The target was an EthD domain-containing protein from the Terrabacteria group: MYKLTVLYPVPADPAAFDAHYSSVHVPLVHELPGLLRLEVAHVVATPDGSTPPYHLMAELYFADIESLQASMGGPQGQAAAADMSNFSSGATMLVCAVTP

The starting antibody Fv, with each chain numbered sequentially, was: VH: QVQLVQSGAEVKKPGASVKVSCKASGYTSTKDLMHWVRQAPGQGLEWMGRIFPLTGGTKYAPRLQDRVTMTRDTSTSTVYMELSSLRSEDTAVYYCARQDLTDDKGTFYWGQGTTVTVSS VL: DVVMTQSPLSLPVTLGQPASISCKSSQSLLYFLLFYKLNWFQQRPGQSPRRLIYEASKRDSGVPDRFSGSGSGTDFTLKISRVEAEDVGVYYCMQNLELPDTFGQGTRLEIK

Folding the sequences together gives this model.
């Protein structure tokens, strides 16, 4: 199993980020072929109390690396990536092998 | 067949603004990227930015981001590029280009170009 | 910004002979461990650009099979197996991995 981890930096307007993400971006993500699961988590704190560098984290699960690659490289993946400029200044994306 | 038709040539003075339109026919403007690329006389291509018309998302080249605005009108399948505070070095042919995200090739369709001349 | 460097900038070619254009990027163009976000465009005299190659090696619709792209990482090549009169123009590589999208300087292909 593979996943794409997406970390979004703290936006200038967190309420506007959340409204767009949930109403526009999440539907685009659910169009991704081969997507098994989407987890979305808001970052609330760091253990030492320092200001978190991220606002929101998404985890997109796929059966294997080939499914992830085909999905992200296809038209639905390109559409989701293009929408990111509507609500974020940028994101860190990590392709991960999930270990049982 | 997809066609992109741009507005006509413009002559402007330094300090003015120009707004170029790009109208698409033969498709809906739902899942496409609309790019703007310019070419100064005798020079290469310069990417200016793009708009995703479905959501209105824009990204601009950092060199132009203070002066460029891209908008859409989904009811007319039209995108616009506005460049403000014009200088003589903004004299160029301005192209719109559609990248179709509904096919796996991301096929490109180009407008005919719009000549913008900035002269004092 | 990702810098795209083309060579040669001027390419005189005898009709019917092969042509080769190099493009180098200032960083790897690999995307999701599989795709190279490298494109080749052709601009004939007085015309709008036309994409020939996407993902480094894939021919766009309607592009003759005499055009081929290759390469990986930071080094890419456009080849024309037999140059025809209609191939006169300027050829640009362009990366679309990181914004802003950036073009090479262009290679002017002429029949000598």
């Amino acid at each position: 199993m593979y996943k794409l981890t997406v970390l979004y930096p703290v936006p200038a307007d967190p309420a506007a980020f959340d409204a767009h993400y949930s109403s526009v971006h999440v539907p685009l993500v659910h169009e991704l072929p081969g997507l098994l699961r989407l987890e979305v988590a808001h970052v609330v704190a760091t253990p030492d109390g320092s200001t978190p560098p991220y606002h929101l984290m998404a985890e997109l699960y796929f059966a294997d690396i080939e499914s992830l690659q085909a999905s992200m490289g296809g038209p639905q993946g390109q559409a989701a990536a293009a929408d990111m400029s509507n609500f974020s200044s940028g994101a860190t994306m990590l392709v991960c092998a999930v270990t049982p | 067949q997809v066609q992109l038709v741009q507005s006509g040539a413009e002559v402007k003075k330094p300090g003015a603004s120009v707004k170029v339109s790009c109208k698409a026919s033969g498709y809906t403007s739902t899942k496409d990227l609309m790019h703007w690329v310019r070419q100064a006389p005798g020079q290469g291509l310069e990417w200016m930015g793009r708009i995703f018309p479905l959501t209105g998302g824009t990204k601009y080249a950092p060199r132009l981001q203070d002066r460029v605005t891209m908008t859409r009108d989904t009811s007319t399948s039209t995108v616009y590029m506005e460049l403000s505070s014009l200088r003589s070095e903004d004299t160029a042919v301005y192209y719109c280009a559609r990248q179709d995200l509904t096919d796996d090739k991301g096929t490109f369709y180009w407008g005919q170009g719009t000549t913008v001349t900035v002269s004092s | 910004d990702v810098v795209m460097t083309q060579s040669p900038l001027s390419l005189p070619v005898t009709l019917g002979q092969p042509a080769s254009i190099s493009c180098k990027s200032s960083q790897s163009l690999l995307y999701f461990l599989l795709f190279y976000k490298l494109n080749w465009f052709q601009q004939r005299p007085g015309q709008s650009p036309r994409r020939l190659i996407y993902e480094a090696s894939k021919r766009d619709s309607g592009v003759p099979d005499r055009f081929s792209g290759s390469g990986s990482g930071t080094d890419f090549t456009l080849k024309i197996s037999r140059v025809e009169a209609e191939d006169v123009g300027v050829y640009y590589c362009m990366q679309n991995l990181e914004l802003p999208d950036t073009f090479g300087q262009g290679t002017r292909l002429e029949i000598k």

Every structure and change in binding that follows was computed, and none was measured.

## Step 1: Heavy-chain Q99L, light-chain L34V

We began with heavy-chain Q99L in CDR-H3 and light-chain L34V in CDR-L1. The glutamine only grazed target Q78, while the leucine rested against target Q69.

Predicted binding was stronger, and this design became the parent sequence for the next step. The new residues touched the same partners in much the same way, so the contacts offered no explanation, and neither mutation could be credited alone.

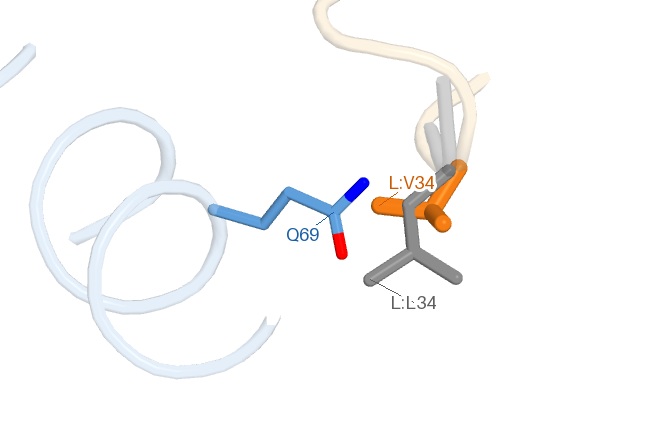
Light-chain L34V beside target Q69, with the old side chain in gray, the new one in orange and the target in blue. Dashes in these pictures mark polar contacts in a single prediction; some don't hold up in repeat predictions, and the text doesn't count them.

## Step 2: Heavy-chain D32Y

Next came a single mutation in CDR-H1, heavy-chain D32Y. This aspartate had no lasting contact with the target.

Computed binding went up, and the tyrosine joined the parent sequence. Yet it made no lasting contact either. Perhaps trading a negative charge for an aromatic ring steadied the loop, whose neighboring heavy-chain K31 formed a salt bridge with target E31.

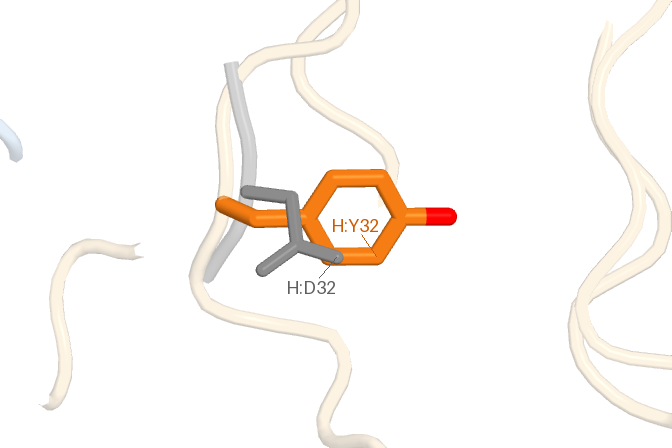
Heavy-chain D32Y, with no target residue near enough to draw.

## Step 3: Heavy-chain D103I, light-chain V34S and F35L

Heavy-chain D103I replaced a CDR-H3 aspartate that brushed target P75. In CDR-L1, light-chain V34S and F35L changed two residues lying against target Q69, with the phenylalanine also covering target G73.

Predicted binding was far weaker, so the parent sequence stayed. The serine hydrogen-bonded to target Q69, but the leucine no longer reached G73, and packing on target A79, S85 and M93 was lost elsewhere. A flat ring may have suited the exposed backbone around a glycine better than a branched side chain did.

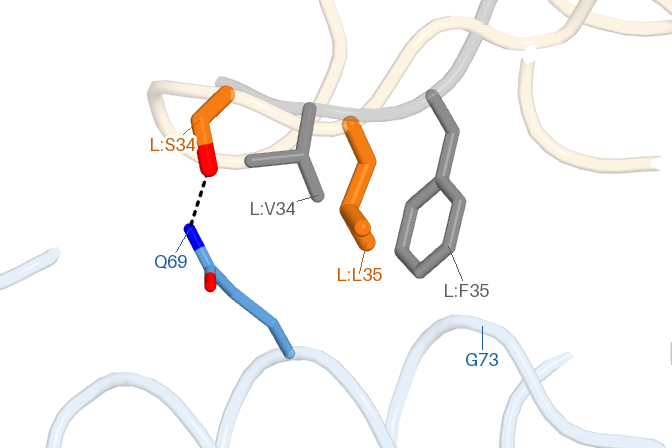
Light-chain F35L and V34S with target Q69 and G73.

## Step 4: Heavy-chain G57F, light-chain F32W and F35Y

Here three residues grew, through heavy-chain G57F and light-chain F32W and F35Y. The CDR-H2 glycine lightly touched target N86. Light-chain F32 nestled among target L4, L68, M72, M93 and V95, with a backbone hydrogen bond to Q69, while light-chain F35 lay over target Q69 and G73.

Computed binding fell steeply, and the mutations were dropped. No reliable pose emerged, so there were no new contacts to read. Tryptophan may have been too large for that hydrophobic patch, or the glycine's position may have had no room for a ring.

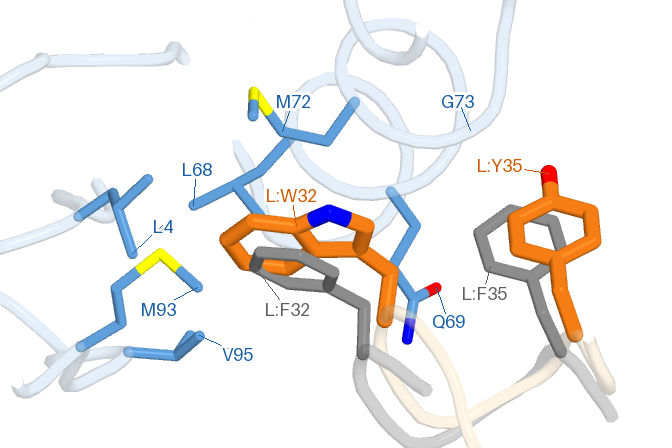
Light-chain F32W and F35Y with target L4, L68, Q69, M72, G73, M93 and V95.

## Step 5: Light-chain D101Y

Light-chain D101Y replaced an aspartate in CDR-L3 that had no regular partner on the target.

The mutation was predicted to weaken binding and was not kept. The tyrosine found no partner either, but the heavy-chain contacts shifted. Heavy-chain R50 gained a hydrogen bond to target N86 and heavy-chain T55 met target H20, while heavy-chain F52 and L101 both lost their packing on target A79. The effect was presumably indirect.

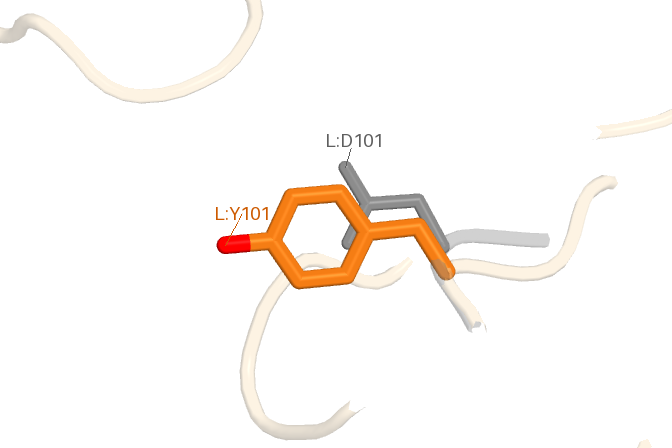
Light-chain D101Y, with no target residue within drawing range.

## Step 6: Heavy-chain G57H and L101M

Heavy-chain G57H put a ring where glycine had skimmed target N86. With it came heavy-chain L101M, at a CDR-H3 leucine seated against target Q78 and A79.

Predicted binding was much weaker, and the parent sequence stood. The antibody could not be placed with confidence. Methionine is usually a mild substitute for leucine, which cast some suspicion on the enlarged glycine position, although this step did not separate the two.

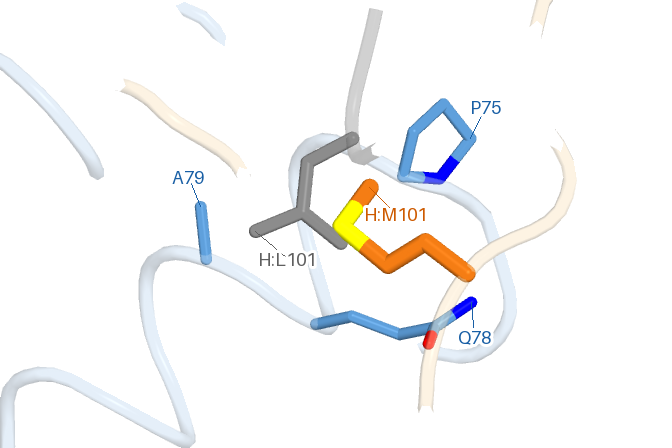
Heavy-chain L101M, laid onto the parent sequence's pose, with target P75, Q78 and A79.

## Step 7: Heavy-chain L101D and D104Y

Both mutations here were in CDR-H3. Heavy-chain L101D put a charge in place of the leucine on target Q78 and A79, and heavy-chain D104Y replaced an aspartate just touching target P75.

Computed binding went down sharply, and neither was retained. The new aspartate merely grazed target Q78, the tyrosine made no stable contact, and packing shifted in both chains. A likely cost was the loss of nonpolar cover for target A79, whose methyl group offered a carboxylate nothing.

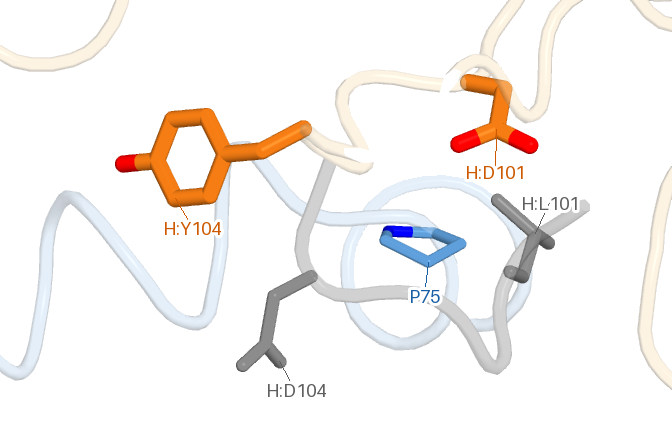
Heavy-chain L101D and D104Y near target P75, with the old binder laid onto the new pose.

## Step 8: Light-chain E98K

Light-chain E98K reversed a charge in CDR-L3, at a glutamate with no sustained target contact.

Predicted binding was essentially unchanged, and so the parent sequence remained. The lysine did not engage the target either, although light-chain F32 lost its contact with target M93. The sign of this charge apparently mattered little.

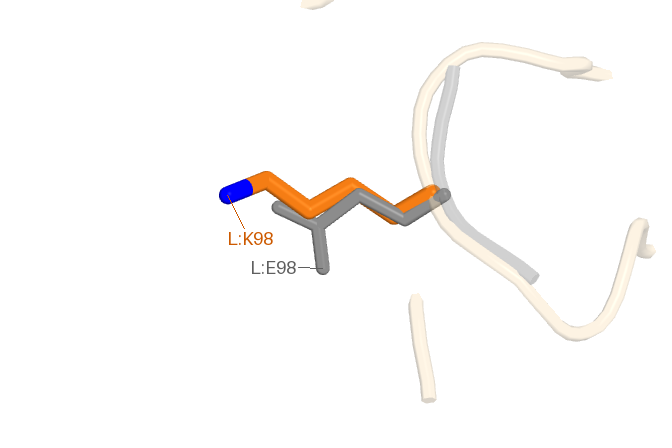
Light-chain E98K, with no target residue close enough to show.

## Step 9: Heavy-chain F52Y and D103K, light-chain V34I

Heavy-chain F52Y added a hydroxyl to the CDR-H2 ring resting on target A79. Heavy-chain D103K reversed the charge that brushed target P75, and light-chain V34I enlarged the residue against target Q69.

Together they were predicted to weaken binding greatly, and all were discarded. The tyrosine kept target A79 and added L28, and the isoleucine kept Q69. However, the lysine had no steady partner, and heavy-chain L101 lost its packing on target Q78. CDR-H3 may have been disturbed, but these modest shifts hardly explained so large a drop.

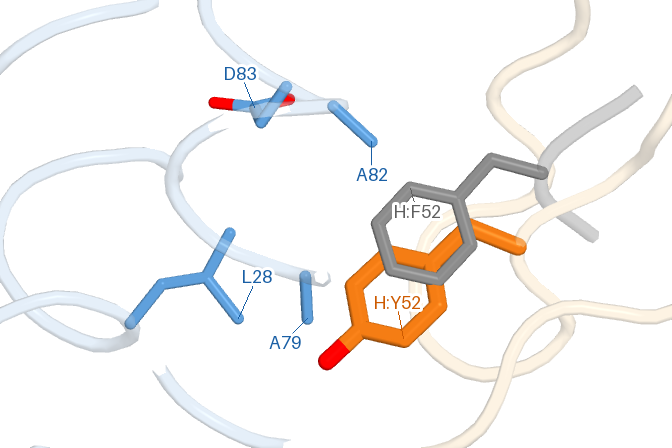
Heavy-chain F52Y with target L28, A79, A82 and D83.

## Step 10: Heavy-chain P53G, light-chain E98K and L99F

This step combined heavy-chain P53G in CDR-H2 with light-chain E98K and L99F in CDR-L3. None of the old residues consistently touched the target.

Computed binding went up, and all three entered the parent sequence. The new residues also lacked steady contacts, but heavy-chain L54 now settled against target L28, while light-chain F32 let go of target M93. Swapping rigid proline for flexible glycine may have let the adjacent leucine reach its hydrophobic partner. Light-chain E98K had been neutral alone, which pointed toward the other mutations or the combination.

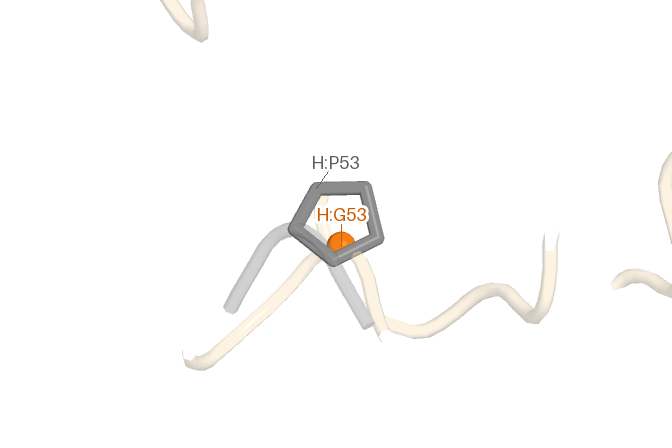
Heavy-chain P53G, with no target residue near enough to appear.

## Step 11: Heavy-chain L99D, L101K and D104I

Back in CDR-H3, we had heavy-chain L99D, L101K and D104I. The first leucine grazed target Q78, the second lay against Q78 and A79, and the aspartate skimmed P75.

Predicted binding was far weaker, leaving the parent sequence in place. The lysine leaned on target Q78 and hydrogen-bonded to it, and the isoleucine packed against P75. But the lysine did not cover target A79, and the new aspartate made no lasting contact. Putting charges in place of two leucines probably cost more than the new contacts returned.

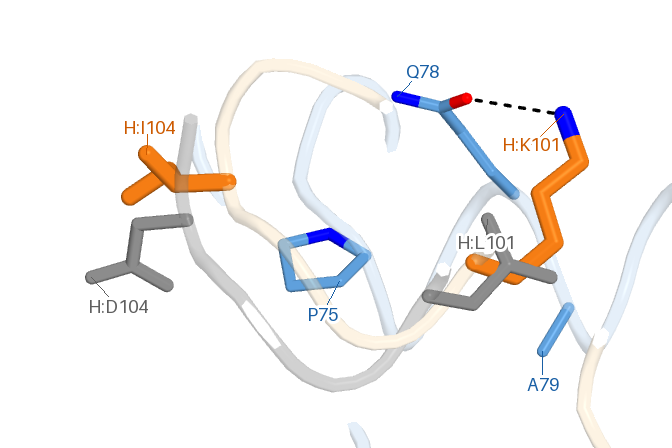
Heavy-chain L101K and D104I with target P75, Q78 and A79.

## Step 12: Heavy-chain T55L, L101K and D104T

Heavy-chain T55L replaced a CDR-H2 threonine that hydrogen-bonded to target N86. Alongside it, heavy-chain L101K and D104T changed the leucine on target Q78 and A79 and the aspartate at the edge of P75.

Computed binding dropped a long way, and the set was rejected. With no trustworthy pose, the cause stayed uncertain. Leucine lacked threonine's hydroxyl for pairing with an asparagine, and lysine again brought charge to a packing position, so either could have contributed.

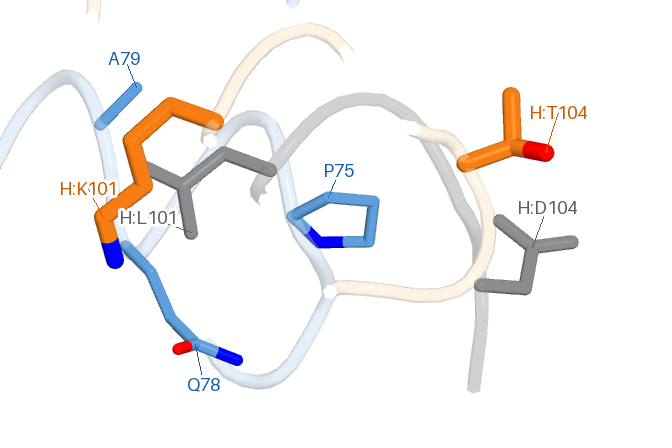
Heavy-chain L101K and D104T with target P75, Q78 and A79.

## Step 13: Heavy-chain R50K and K59A

Heavy-chain R50K and K59A changed two basic residues of CDR-H2. The arginine hydrogen-bonded to the backbone of target A82, and the lysine lay along target S85.

The pair was predicted to weaken binding and was left behind. Both contacts disappeared. Lysine probably could not match arginine's reach and geometry toward the backbone, and alanine was likely too short to meet the serine.

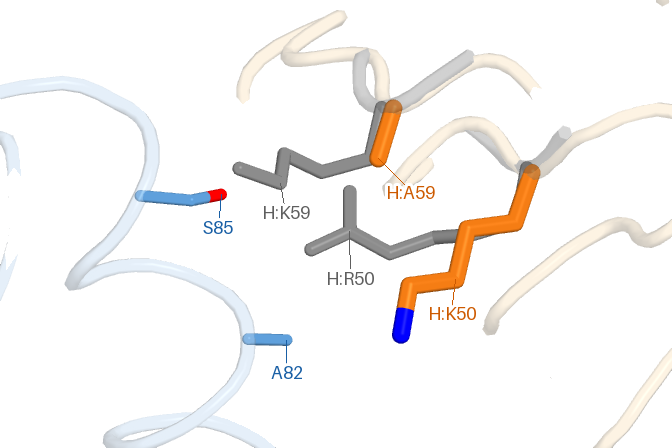
Heavy-chain R50K and K59A with target A82 and S85.

## Step 14: Heavy-chain L54T, light-chain Y31N

Two side chains became smaller and more polar. Heavy-chain L54T replaced the leucine against target L28, and light-chain Y31N replaced a CDR-L1 tyrosine in glancing contact with target A81.

Predicted binding was much weaker, and the parent sequence held. Neither replacement stayed in touch with the target. That fitted the idea that the leucine-to-leucine contact was valuable, though losing the tyrosine may also have mattered.

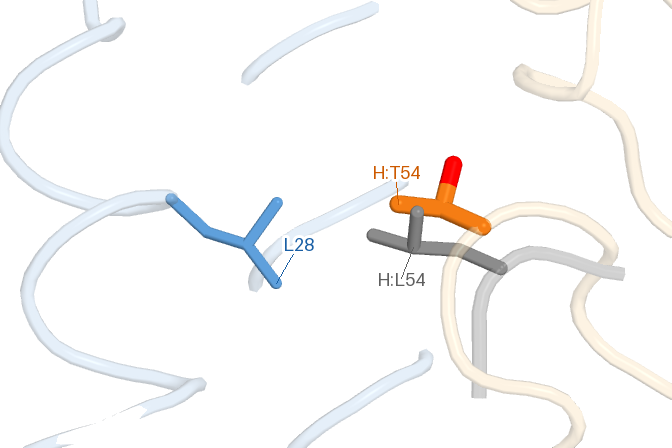
Heavy-chain L54T with target L28.

## Step 15: Heavy-chain L101Y, light-chain L33K and V34N

Heavy-chain L101Y enlarged the residue on target Q78 and A79. In CDR-L1, light-chain L33K replaced a leucine brushing target I65 and Q69, and light-chain V34N replaced the valine against Q69.

Computed binding went far down, and none was carried forward. The complex had no dependable pose. The tyrosine may have crowded the target helix, or the polar pair may have unsettled the loop carrying light-chain F32.

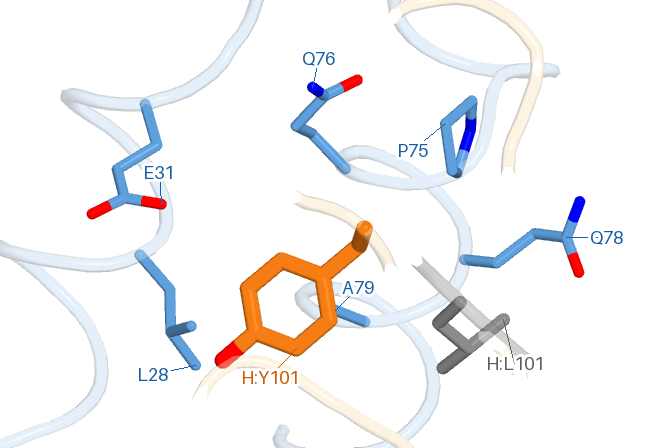
Heavy-chain L101Y with target L28, E31, P75, Q76, Q78 and A79.

## Step 16: Heavy-chain K31Y and G57Q

Heavy-chain K31Y removed the lysine that formed a salt bridge with target E31, while heavy-chain G57Q replaced the glycine lightly touching target N86.

These mutations were predicted to weaken binding severely and were set aside. Again no clear pose emerged. Tyrosine could not supply the positive charge, and every design with a larger residue at heavy-chain 57 had now lost its pose, so both were plausible causes.

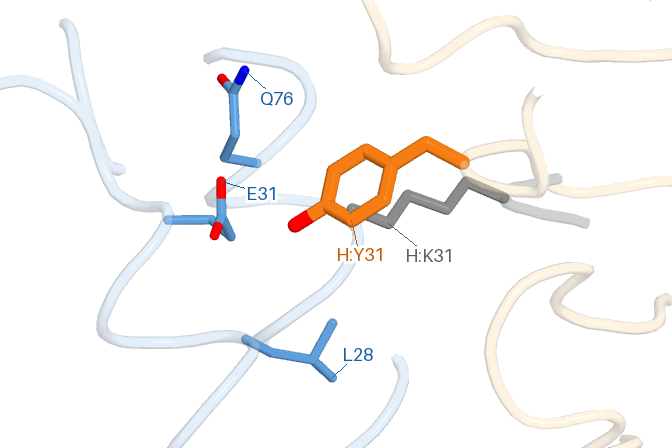
Heavy-chain K31Y with target L28, E31 and Q76.

## Step 17: Light-chain D101Y

Light-chain D101Y returned, now on a parent sequence carrying the step 10 mutations. The aspartate still had no regular target contact.

This time computed binding stayed about level, and the mutation was not adopted. The tyrosine remained without a partner, and heavy-chain K59 slipped off target S85. Unlike in step 5, packing on target A79 survived, which may explain why the same mutation fared differently.

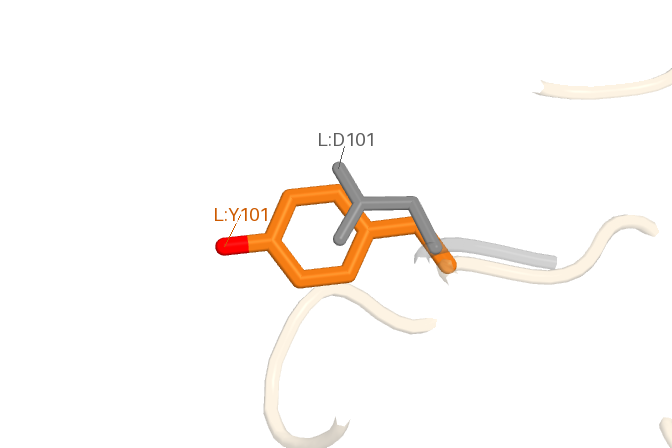
Light-chain D101Y, again with no target residue near enough to draw.

## Step 18: Heavy-chain F108A, light-chain F99L

Heavy-chain F108A removed a ring from CDR-H3, and light-chain F99L restored the starting leucine in CDR-L3. Neither phenylalanine had a persistent target contact.

Predicted binding was weaker, so both phenylalanines stayed. Their replacements did not engage the target either. Heavy-chain F52 lost its packing on target A82, and heavy-chain L101 on target A79, despite new contacts elsewhere with target H20, L28 and Q78. One or both rings may have supported the binding loops from behind.

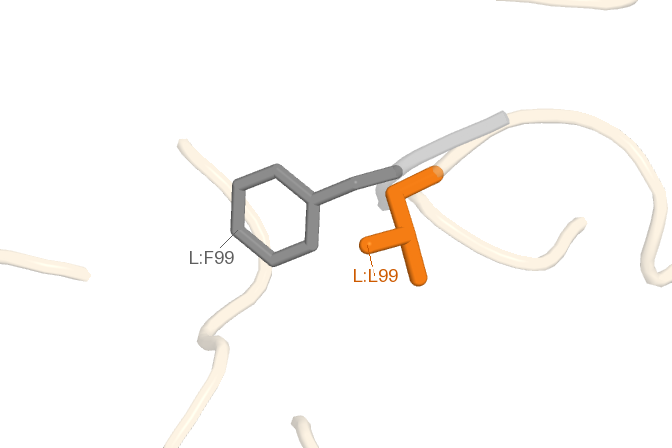
Light-chain F99L, with no target residue within drawing range.

## What the predictions favored

The best design was the one from step 10: VH: QVQLVQSGAEVKKPGASVKVSCKASGYTSTKYLMHWVRQAPGQGLEWMGRIFGLTGGTKYAPRLQDRVTMTRDTSTSTVYMELSSLRSEDTAVYYCARLDLTDDKGTFYWGQGTTVTVSS VL: DVVMTQSPLSLPVTLGQPASISCKSSQSLLYFLVFYKLNWFQQRPGQSPRRLIYEASKRDSGVPDRFSGSGSGTDFTLKISRVEAEDVGVYYCMQNLKFPDTFGQGTRLEIK

It carried heavy-chain D32Y, P53G and Q99L with light-chain L34V, E98K and L99F. Its predicted binding was far stronger than the starting design's, and its interface was modelled with confidence.

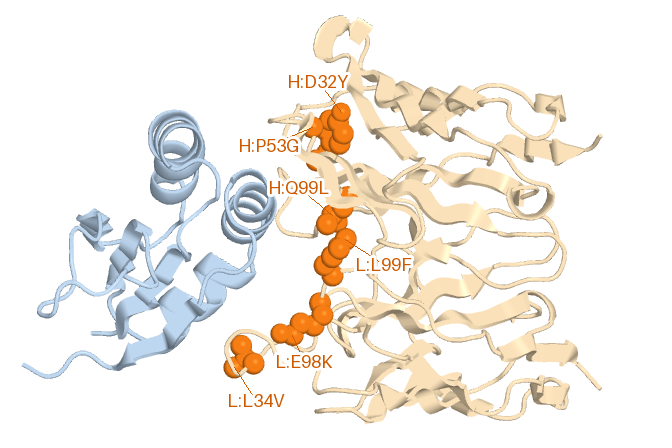
The whole final complex, with the target in pale blue, the binder in pale orange and side chains that differ from the start as orange spheres.

So what did this target want? The predictions favored keeping the main contacts and adjusting the residues around them. Most mutations came in groups, so the preferences at single positions remained inferences.

On the light chain, they favored F32 in the hydrophobic patch of target L4, L68, M72 and V95, a compact nonpolar residue at light-chain 34 against target Q69, and the ring of light-chain F35 over target Q69 and G73.

On the heavy chain, they favored nonpolar packing by F52 on target A79, A82 and D83, by L54 on target L28, and by L101 on target Q78 and A79. Polar heavy-chain residues completed the interface: positive K31 for target E31, R50 for the backbone of target A82, T55 for a hydrogen bond to target N86, and long K59 against target S85.

The predictions went against designs that enlarged heavy-chain G57, replaced heavy-chain L101 or made the nonpolar CDR-L1 residues polar, and new hydrogen bonds did not rescue designs that gave up established packing.